A minibinder on the sheet of a Bacillales RNase H

The surface that the binder covered on its target, an RNase H from Bacillales, was a spread of β-strands and a short loop, with nonpolar side chains set among polar ones. The binder was a 64-residue miniprotein that laid three helices against it. All structures and binding outcomes described here came from computation, and none was measured.

Target sequence: MEDLYNHLRGLEEKLLQPETRKSLEALQQLLAPSFFEIGSSGEVLYKEGITPENIGVVDMELYGFEIHPLSEEIMLTTFTVDNHLTHQRSLRSSIWKRIRGKWMMVFHQGTIAKETYKENRREL

Starting binder sequence: MTPRERAPRPFLRTLTAEELRALVEASREFARNGGVDTDPNRPPGPAGWLLAYARDALAEAEAQ

In silico complex, binder last:
Amino acid sequence: MEDLYNHLRGLEEKLLQPETRKSLEALQQLLAPSFFEIGSSGEVLYKEGITPENIGVVDMELYGFEIHPLSEEIMLTTFTVDNHLTHQRSLRSSIWKRIRGKWMMVFHQGTIAKETYKENRREL
Amino acid sequence: MTPRERAPRPFLRTLTAEELRALVEASREFARNGGVDTDPNRPPGPAGWLLAYARDALAEAEAQ
């Protein structure tokens, strides 16, 4: 479980990196064909809508990462993100499924947190 | 097609009842800690959509 924890945390952090978000190929390697996400406004995006043009570059810090097994090959991840460009904190969750030996994201949801953004979390 | 109509029902229908129970439990705990209303008798807001979808899928699986 610790190896999987580090692996999935690494994949979530990779999705925040500018190099990943600028590369359609890198995004497609991490997203399952059935992928979709629900934004904080209730808008649904499918894999086809997850492109460099649509998601852009971000400055986000991930913390509070947890993994919740649904089965041996399906994991729910939960974490908090501080967006240093918009000064918003969000609660996030993803579902990862192991498909042909590779962990791929099948679902993502973010929502604006009750707790307000704090710049000093970058120091932790 | 509306966001509700395009919801992820096909994926959730590939999960077993045991997987759906685990999803409901984890989703409820995470939503509660984040201040999202988890009362099943109230319509979910956008922030509670995963929990609502998981509960619907579980009910379908258990009705079989």

At the start, the binder's first helix lay against target Phe36, Ile95 and Val106. Its second ran from target Leu70 and Ser71 across to Leu91, and its third met target Ile38, Phe107, Gln109 and Thr111. Every swap was made in the binder and judged against the parent sequence, meaning the best design up to that point.

The first trial, p.Pro8Ser, replaced a first-helix proline that rested on target Phe36. The swap was predicted to be highly beneficial for binding, and it entered the parent sequence. Ser8 only grazed target Phe36 and Ile38, but the binder shifted, bringing its Arg4 onto target Ile38 and its Ala7 onto target Phe36 and Val44, while the third helix gave up some packing. Proline restricts the backbone and lacks an amide hydrogen, so its removal may have let the first helix settle more favorably.

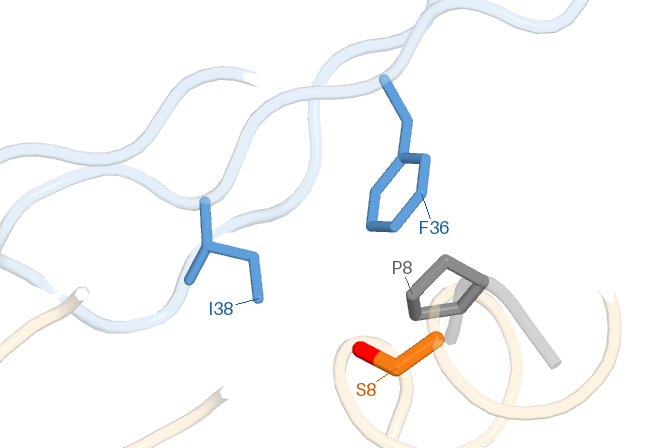
The p.Pro8Ser swap, with the old side chain in gray, the new one in orange, and target Phe36 and Ile38 in blue. Each close-up shows one of several predicted models, with close polar atoms joined by dashes; a bond that most other predictions lack is treated as absent in the text.

Next, p.Leu15Phe changed a loop residue that lightly touched target Ile74. As modelled, this was a large loss for binding, and the leucine stayed. Phe15 reached target Ile95 and Val106, but the binder moved, and its Arg4 and Ala7 lost their packing. The ring seemed to have found room at the expense of the first helix, although binder Pro10 and Phe11 picked up other contacts.

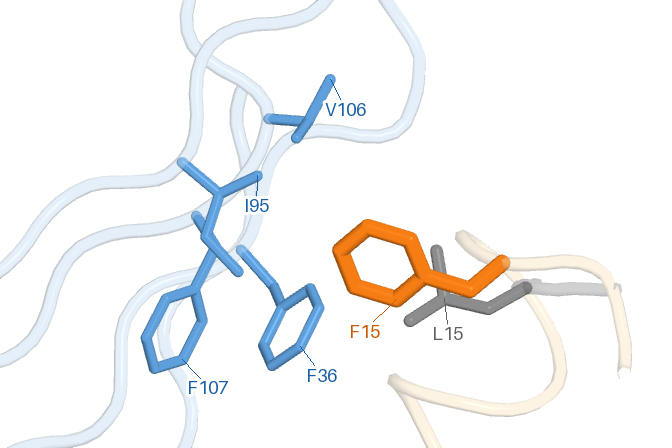
The p.Leu15Phe swap beside target Phe36, Ile95, Val106 and Phe107, with the old binder laid onto the new pose.

The swap p.Leu23Pro altered a second-helix leucine seated on target Leu70 and Leu76. When it was made, predicted binding fell steeply, and the variant was set aside. The binder could no longer be placed reliably. A mid-helix proline probably did harm twice, by removing a hydrophobic anchor and by interrupting the backbone hydrogen bonds.

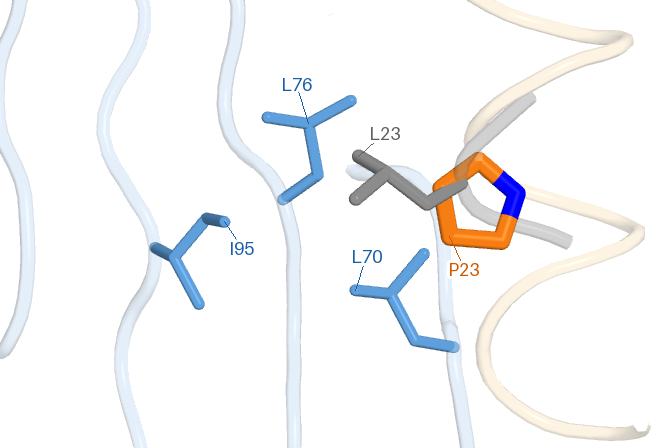
The p.Leu23Pro variant laid onto the earlier pose, with target Leu70, Leu76 and Ile95.

Farther along that helix, p.Asn33Lys replaced a residue with no steady target contact. Against the parent sequence, the variant roughly tied on predicted affinity and was not kept. Lys33 formed a salt bridge with target Glu66, while binder Val36 and Asp37 lost contact with target Leu91 and Lys114, respectively. Exposed ion pairs often barely repay the cost of shedding water, and the lost contacts may have cancelled any remainder.

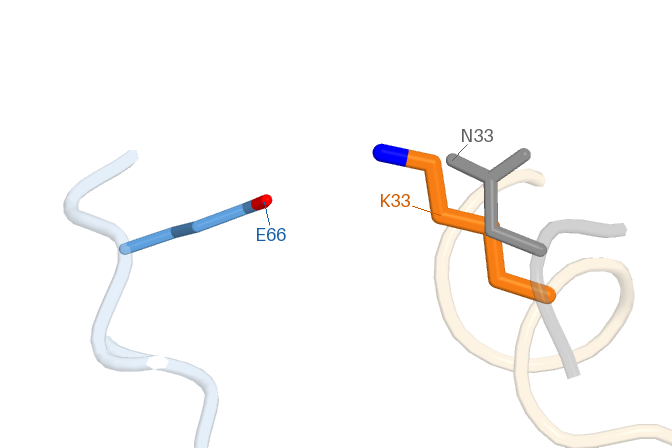
The p.Asn33Lys swap with target Glu66.

The trial of p.Ala7Gly removed the methyl group that lay on target Phe36 and Val44. The variant showed far poorer computed binding, so Ala7 remained. No dependable arrangement of the complex emerged. Glycine offers no side chain for packing and also loosens helices, and either effect could have unseated this end of the binder.

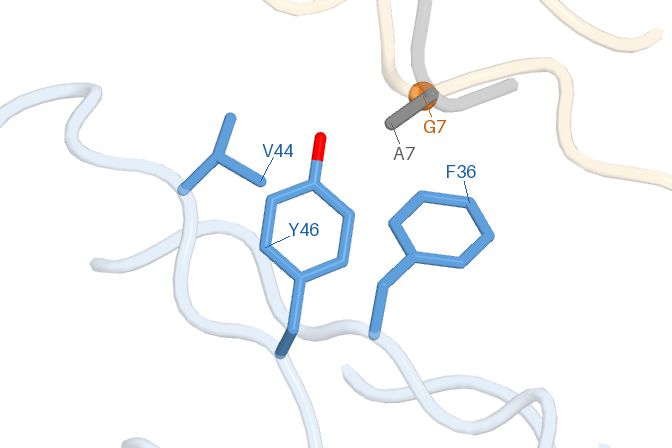
The p.Ala7Gly swap with target Phe36, Val44 and Tyr46.

With p.Phe30Tyr, a hydroxyl was added to the second-helix ring that covered target Thr78 and Leu91. Relative to the parent sequence, the swap was predicted to be about neutral, and it was not adopted. Tyr30 held on to target Thr78 but not Leu91, and binder Asp37 left target Lys114. The site apparently accepted either ring without rewarding the extra polarity.

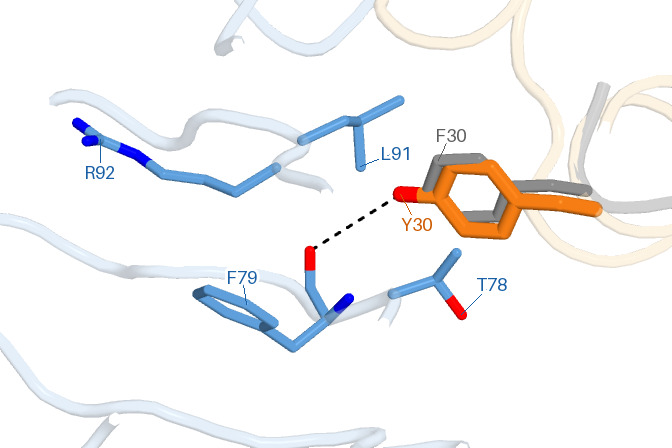
The p.Phe30Tyr swap among target Thr78, Phe79, Leu91 and Arg92.

One trial combined p.Glu19Gly and p.Pro46Leu. Binder Glu19, in the second helix, lay against target Leu70 and hydrogen-bonded to Ser71. Binder Pro46, in the third, rested on target Gln109, Gly110 and Thr111, with a backbone hydrogen bond to Gln109. The pair amounted to a heavy loss in modelled binding and was dropped. The binder's position became uncertain. Both swaps disturbed hydrogen-bonding sites, and their shares of the damage could not be separated.

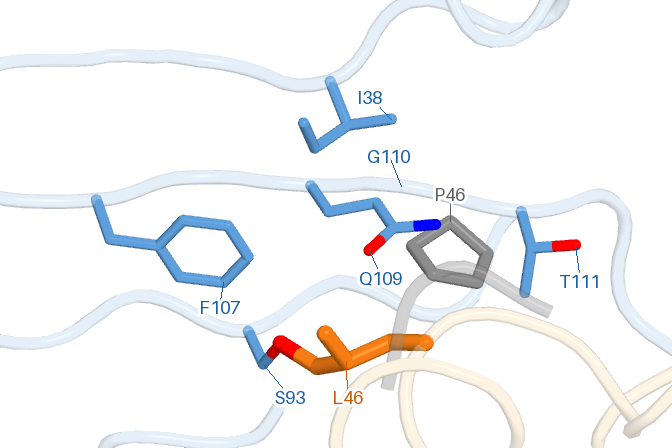
The p.Pro46Leu swap with target Ile38, Ser93, Phe107, Gln109, Gly110 and Thr111.

The same glutamate, the partner of target Leu70 and Ser71, was then changed alone by p.Glu19Trp. With this swap, expected binding went sharply down, and the parent sequence stood. Again no trustworthy complex was obtained. Since a very large replacement fared badly, as had the pair containing glycine, the site plausibly favored glutamate's slender shape and its ability to accept a hydrogen bond from serine.

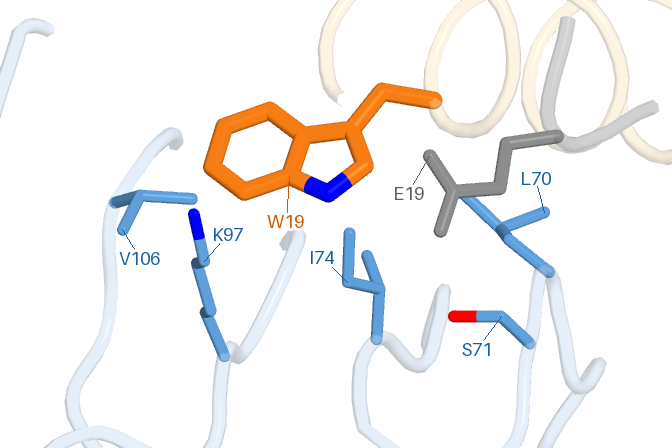
The p.Glu19Trp variant laid onto the earlier pose, with target Leu70, Ser71, Ile74, Lys97 and Val106.

The swaps p.Glu29Arg and p.Ala31Leu together changed two second-helix residues that had no steady hold on the target. The variant won on predicted affinity by a wide margin and became the parent sequence. Arg29 still had no steady partner, Leu31 only brushed target Leu91, and binder Asp37 lost target Lys114. These contacts did not explain the gain. Better packing within the binder was one possibility, but this trial could credit neither swap alone.

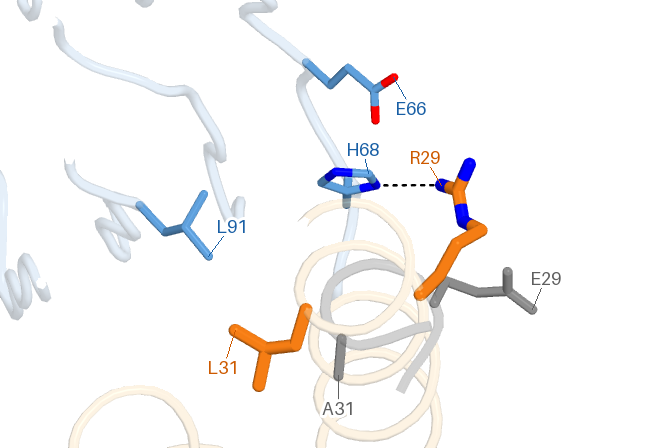
The p.Glu29Arg and p.Ala31Leu swaps with target Glu66, His68 and Leu91.

In the third helix, p.Trp49Tyr replaced an indole that spanned target Ile38, Ser40, Ser41 and Gly42. The variant showed essentially unchanged binding in the model, and tryptophan was retained. Tyr49 packed only on target Ile38, while binder Ala47 regained target Thr111. Aromatic cover for the isoleucine may have mattered more than reach across the neighboring loop.

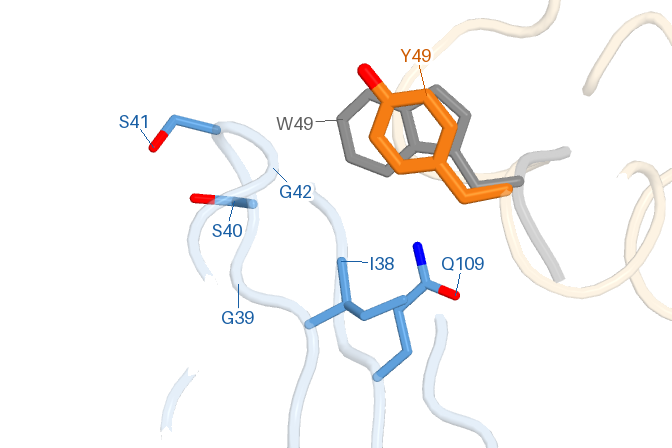
The p.Trp49Tyr swap with target Ile38, Gly39, Ser40, Ser41, Gly42 and Gln109.

The next trial paired p.Arg29Leu, at a position without a steady partner, with p.Leu31Phe, at the edge of target Leu91. The combination was predicted to be detrimental to binding and was not carried forward. Yet Phe31 now packed on target Leu91, binder Ala47 met target Thr111, and binder Leu50 made a backbone hydrogen bond to target Gln109. The added contacts did not account for the decline, which might have reflected the strain of housing a rigid ring.

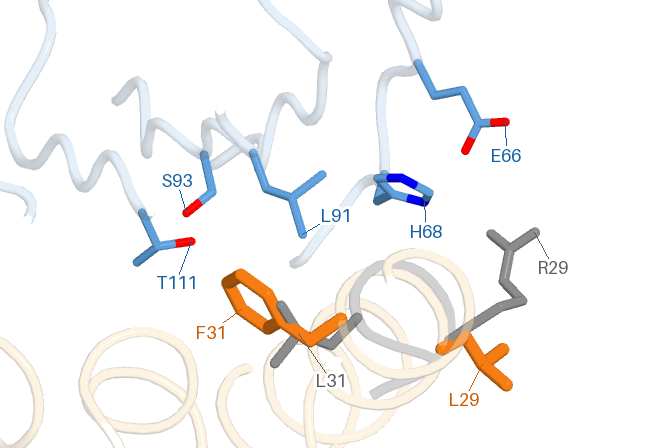
The p.Leu31Phe and p.Arg29Leu swaps with target Glu66, His68, Leu91, Ser93 and Thr111.

The swap p.Ala7Pro returned to the alanine on target Phe36 and Val44. By the computed account it was a major loss for binding, and it was discarded. Pro7 merely skimmed target Val44, binder Arg4 left target Ile38, and binder Phe30 left target Phe79. New third-helix contacts did not compensate. Proline and glycine both suit helices poorly, which suggested that alanine served through backbone shape as well as packing.

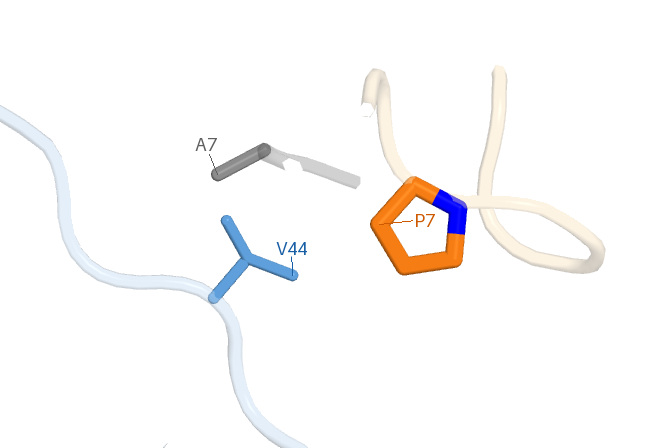
The p.Ala7Pro swap near target Val44, with the old binder laid onto the new pose.

Another trial joined p.Arg29Leu, at the unengaged arginine, with p.Leu50Trp, at a third-helix leucine lying on target Phe107. When both were made, predicted binding stayed about level, and the parent sequence was unchanged. Trp50 reached target Ile95 as well as Phe107, but binder Phe11 lost target Phe36, and binder Trp49 lost target Ile38 and Ser41. The larger ring seemed to trade its neighbors' contacts for its own. The tie also hinted that Phe31, more than Leu29, had burdened the earlier pair.

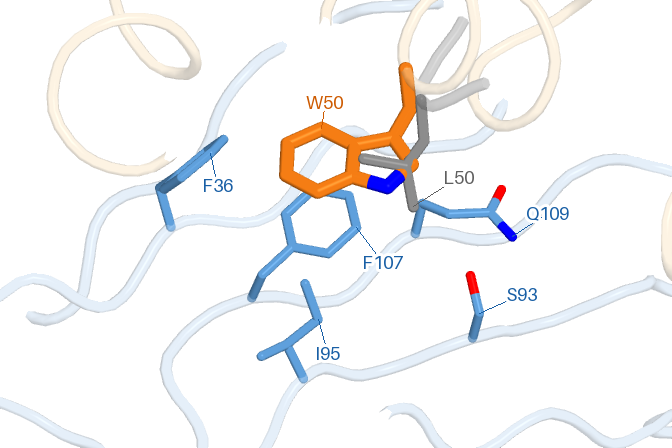
The p.Leu50Trp swap with target Phe36, Ser93, Ile95, Phe107 and Gln109.

At the end of the second helix, p.Gly34Asn replaced a glycine that scarcely reached target Leu91. Against the parent sequence, the variant won on computed affinity and took its place. Asn34 packed against that leucine, with no other contacts changing. Asparagine tolerates the backbone angles that glycine often takes at helix ends, so it probably added contact surface without disturbing the turn.

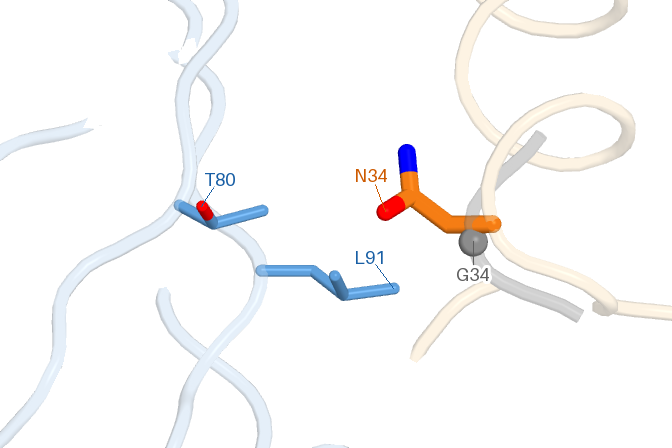
The p.Gly34Asn swap with target Thr80 and Leu91.

The swap p.Arg29Glu restored the original residue where arginine now hovered at target Glu66 and His68. The variant showed much the same predicted binding, and Arg29 stayed. Glu29 made no lasting target contact. Because reversing the charge mattered so little, the earlier joint gain most likely came from p.Ala31Leu, although this comparison was made with Asn34 present.

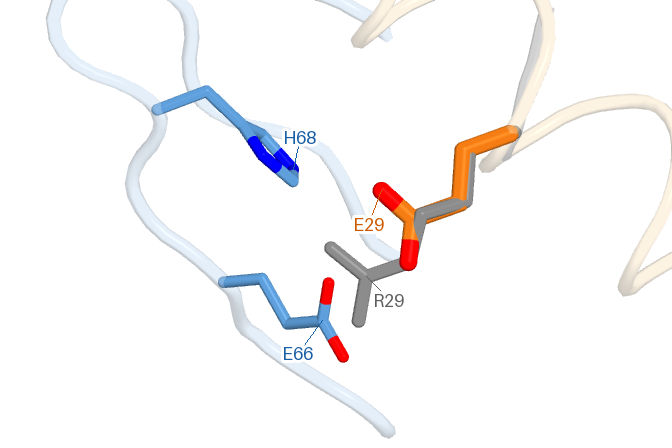
The p.Arg29Glu swap with target Glu66 and His68.

The swaps p.Pro3Met and p.Ala26Ile changed a first-helix proline that grazed target Val44 and a second-helix alanine set against target His68. Together they were predicted to be strongly detrimental, and neither was kept. Met3 found no steady partner, while Ile26 touched target His68 and Leu76. The third helix gained contacts, but binder Arg4, Ala7 and Phe30 lost target Ile38, Phe36 and Phe79, respectively. The branched isoleucine may have acted as a wedge, though a cost from methionine could not be excluded.

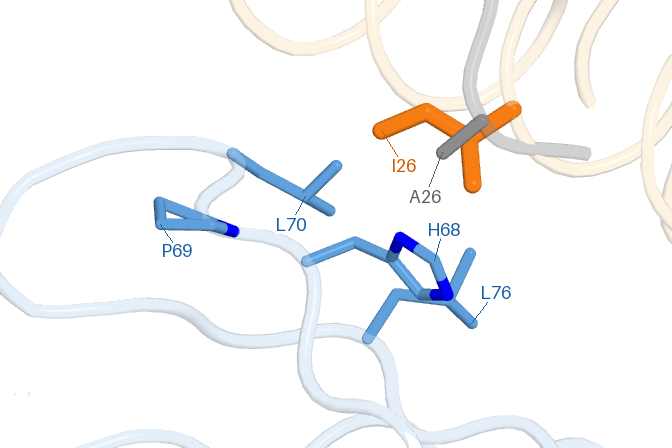
The p.Ala26Ile swap with target His68, Pro69, Leu70 and Leu76.

The swap p.Ala7Gly was then tried in the newer parent sequence, where the alanine still lay on target Phe36 and Val44. It read as a clear loss for modelled binding and was not retained. Gly7 had no stable contact and binder Arg4 slipped off target Ile38, while binder Pro46 and Tyr53 gained target Ser40 and Ile38, respectively. The penalty was milder than before, perhaps because the altered second helix helped hold the binder in place.

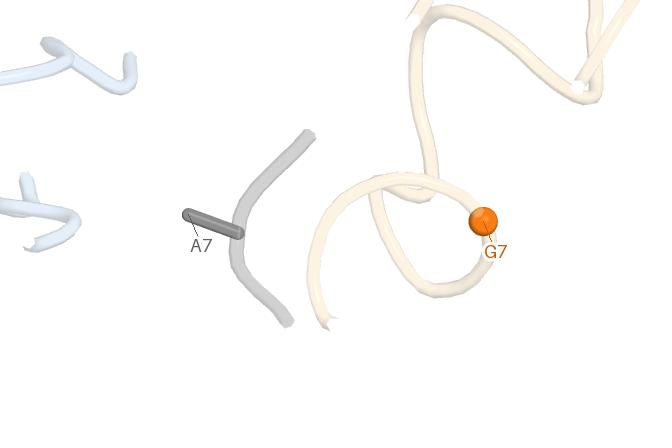
The p.Ala7Gly swap, with the old binder laid onto the new pose and no target residue near enough to be drawn.

The best design overall carried p.Pro8Ser, p.Glu29Arg, p.Ala31Leu and p.Gly34Asn. It was predicted to bind far better than the starting design, and its interface was modelled with confidence.

Final binder sequence: MTPRERASRPFLRTLTAEELRALVEASRRFLRNNGVDTDPNRPPGPAGWLLAYARDALAEAEAQ

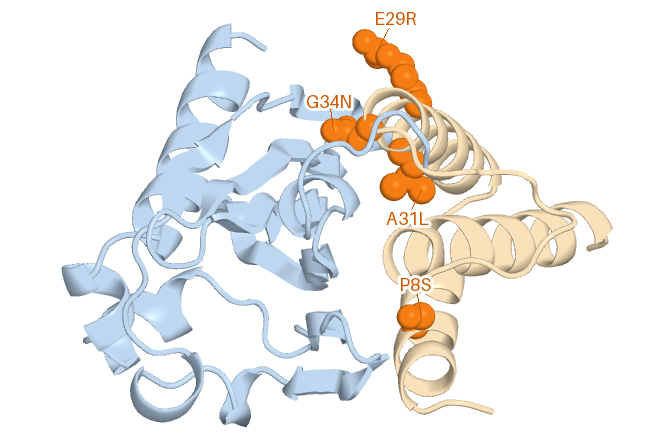
The whole final complex, with the target in pale blue, the binder in pale orange, and side chains that differ from the start as orange spheres.

For this target, the predictions favored a first helix seated on target Phe36, Ile38 and Val44, with alanine at binder position 7, serine over proline at 8, and Arg4 and Phe11 packing on either side. In the second helix they favored Glu19 for its hydrogen bond to target Ser71, Leu23 for the hydrophobic patch of target Leu70, Leu76 and Ile95, and probably a small residue at 26 against target His68. Around target Leu91, they accepted either phenylalanine or tyrosine at binder position 30 and favored asparagine at 34 and, by inference, leucine at 31. In the third helix, Pro46 held the backbone hydrogen bond to target Gln109, an aromatic residue at 49 covered target Ile38, and a hydrophobic one at 50 covered target Phe107.

Changes of charge at binder positions 29 and 33 made little predicted difference. The predictions disfavored glycine or proline at 7, proline at 23, replacement of Glu19, and added bulk, as at 15, that gained local contacts while displacing the first helix.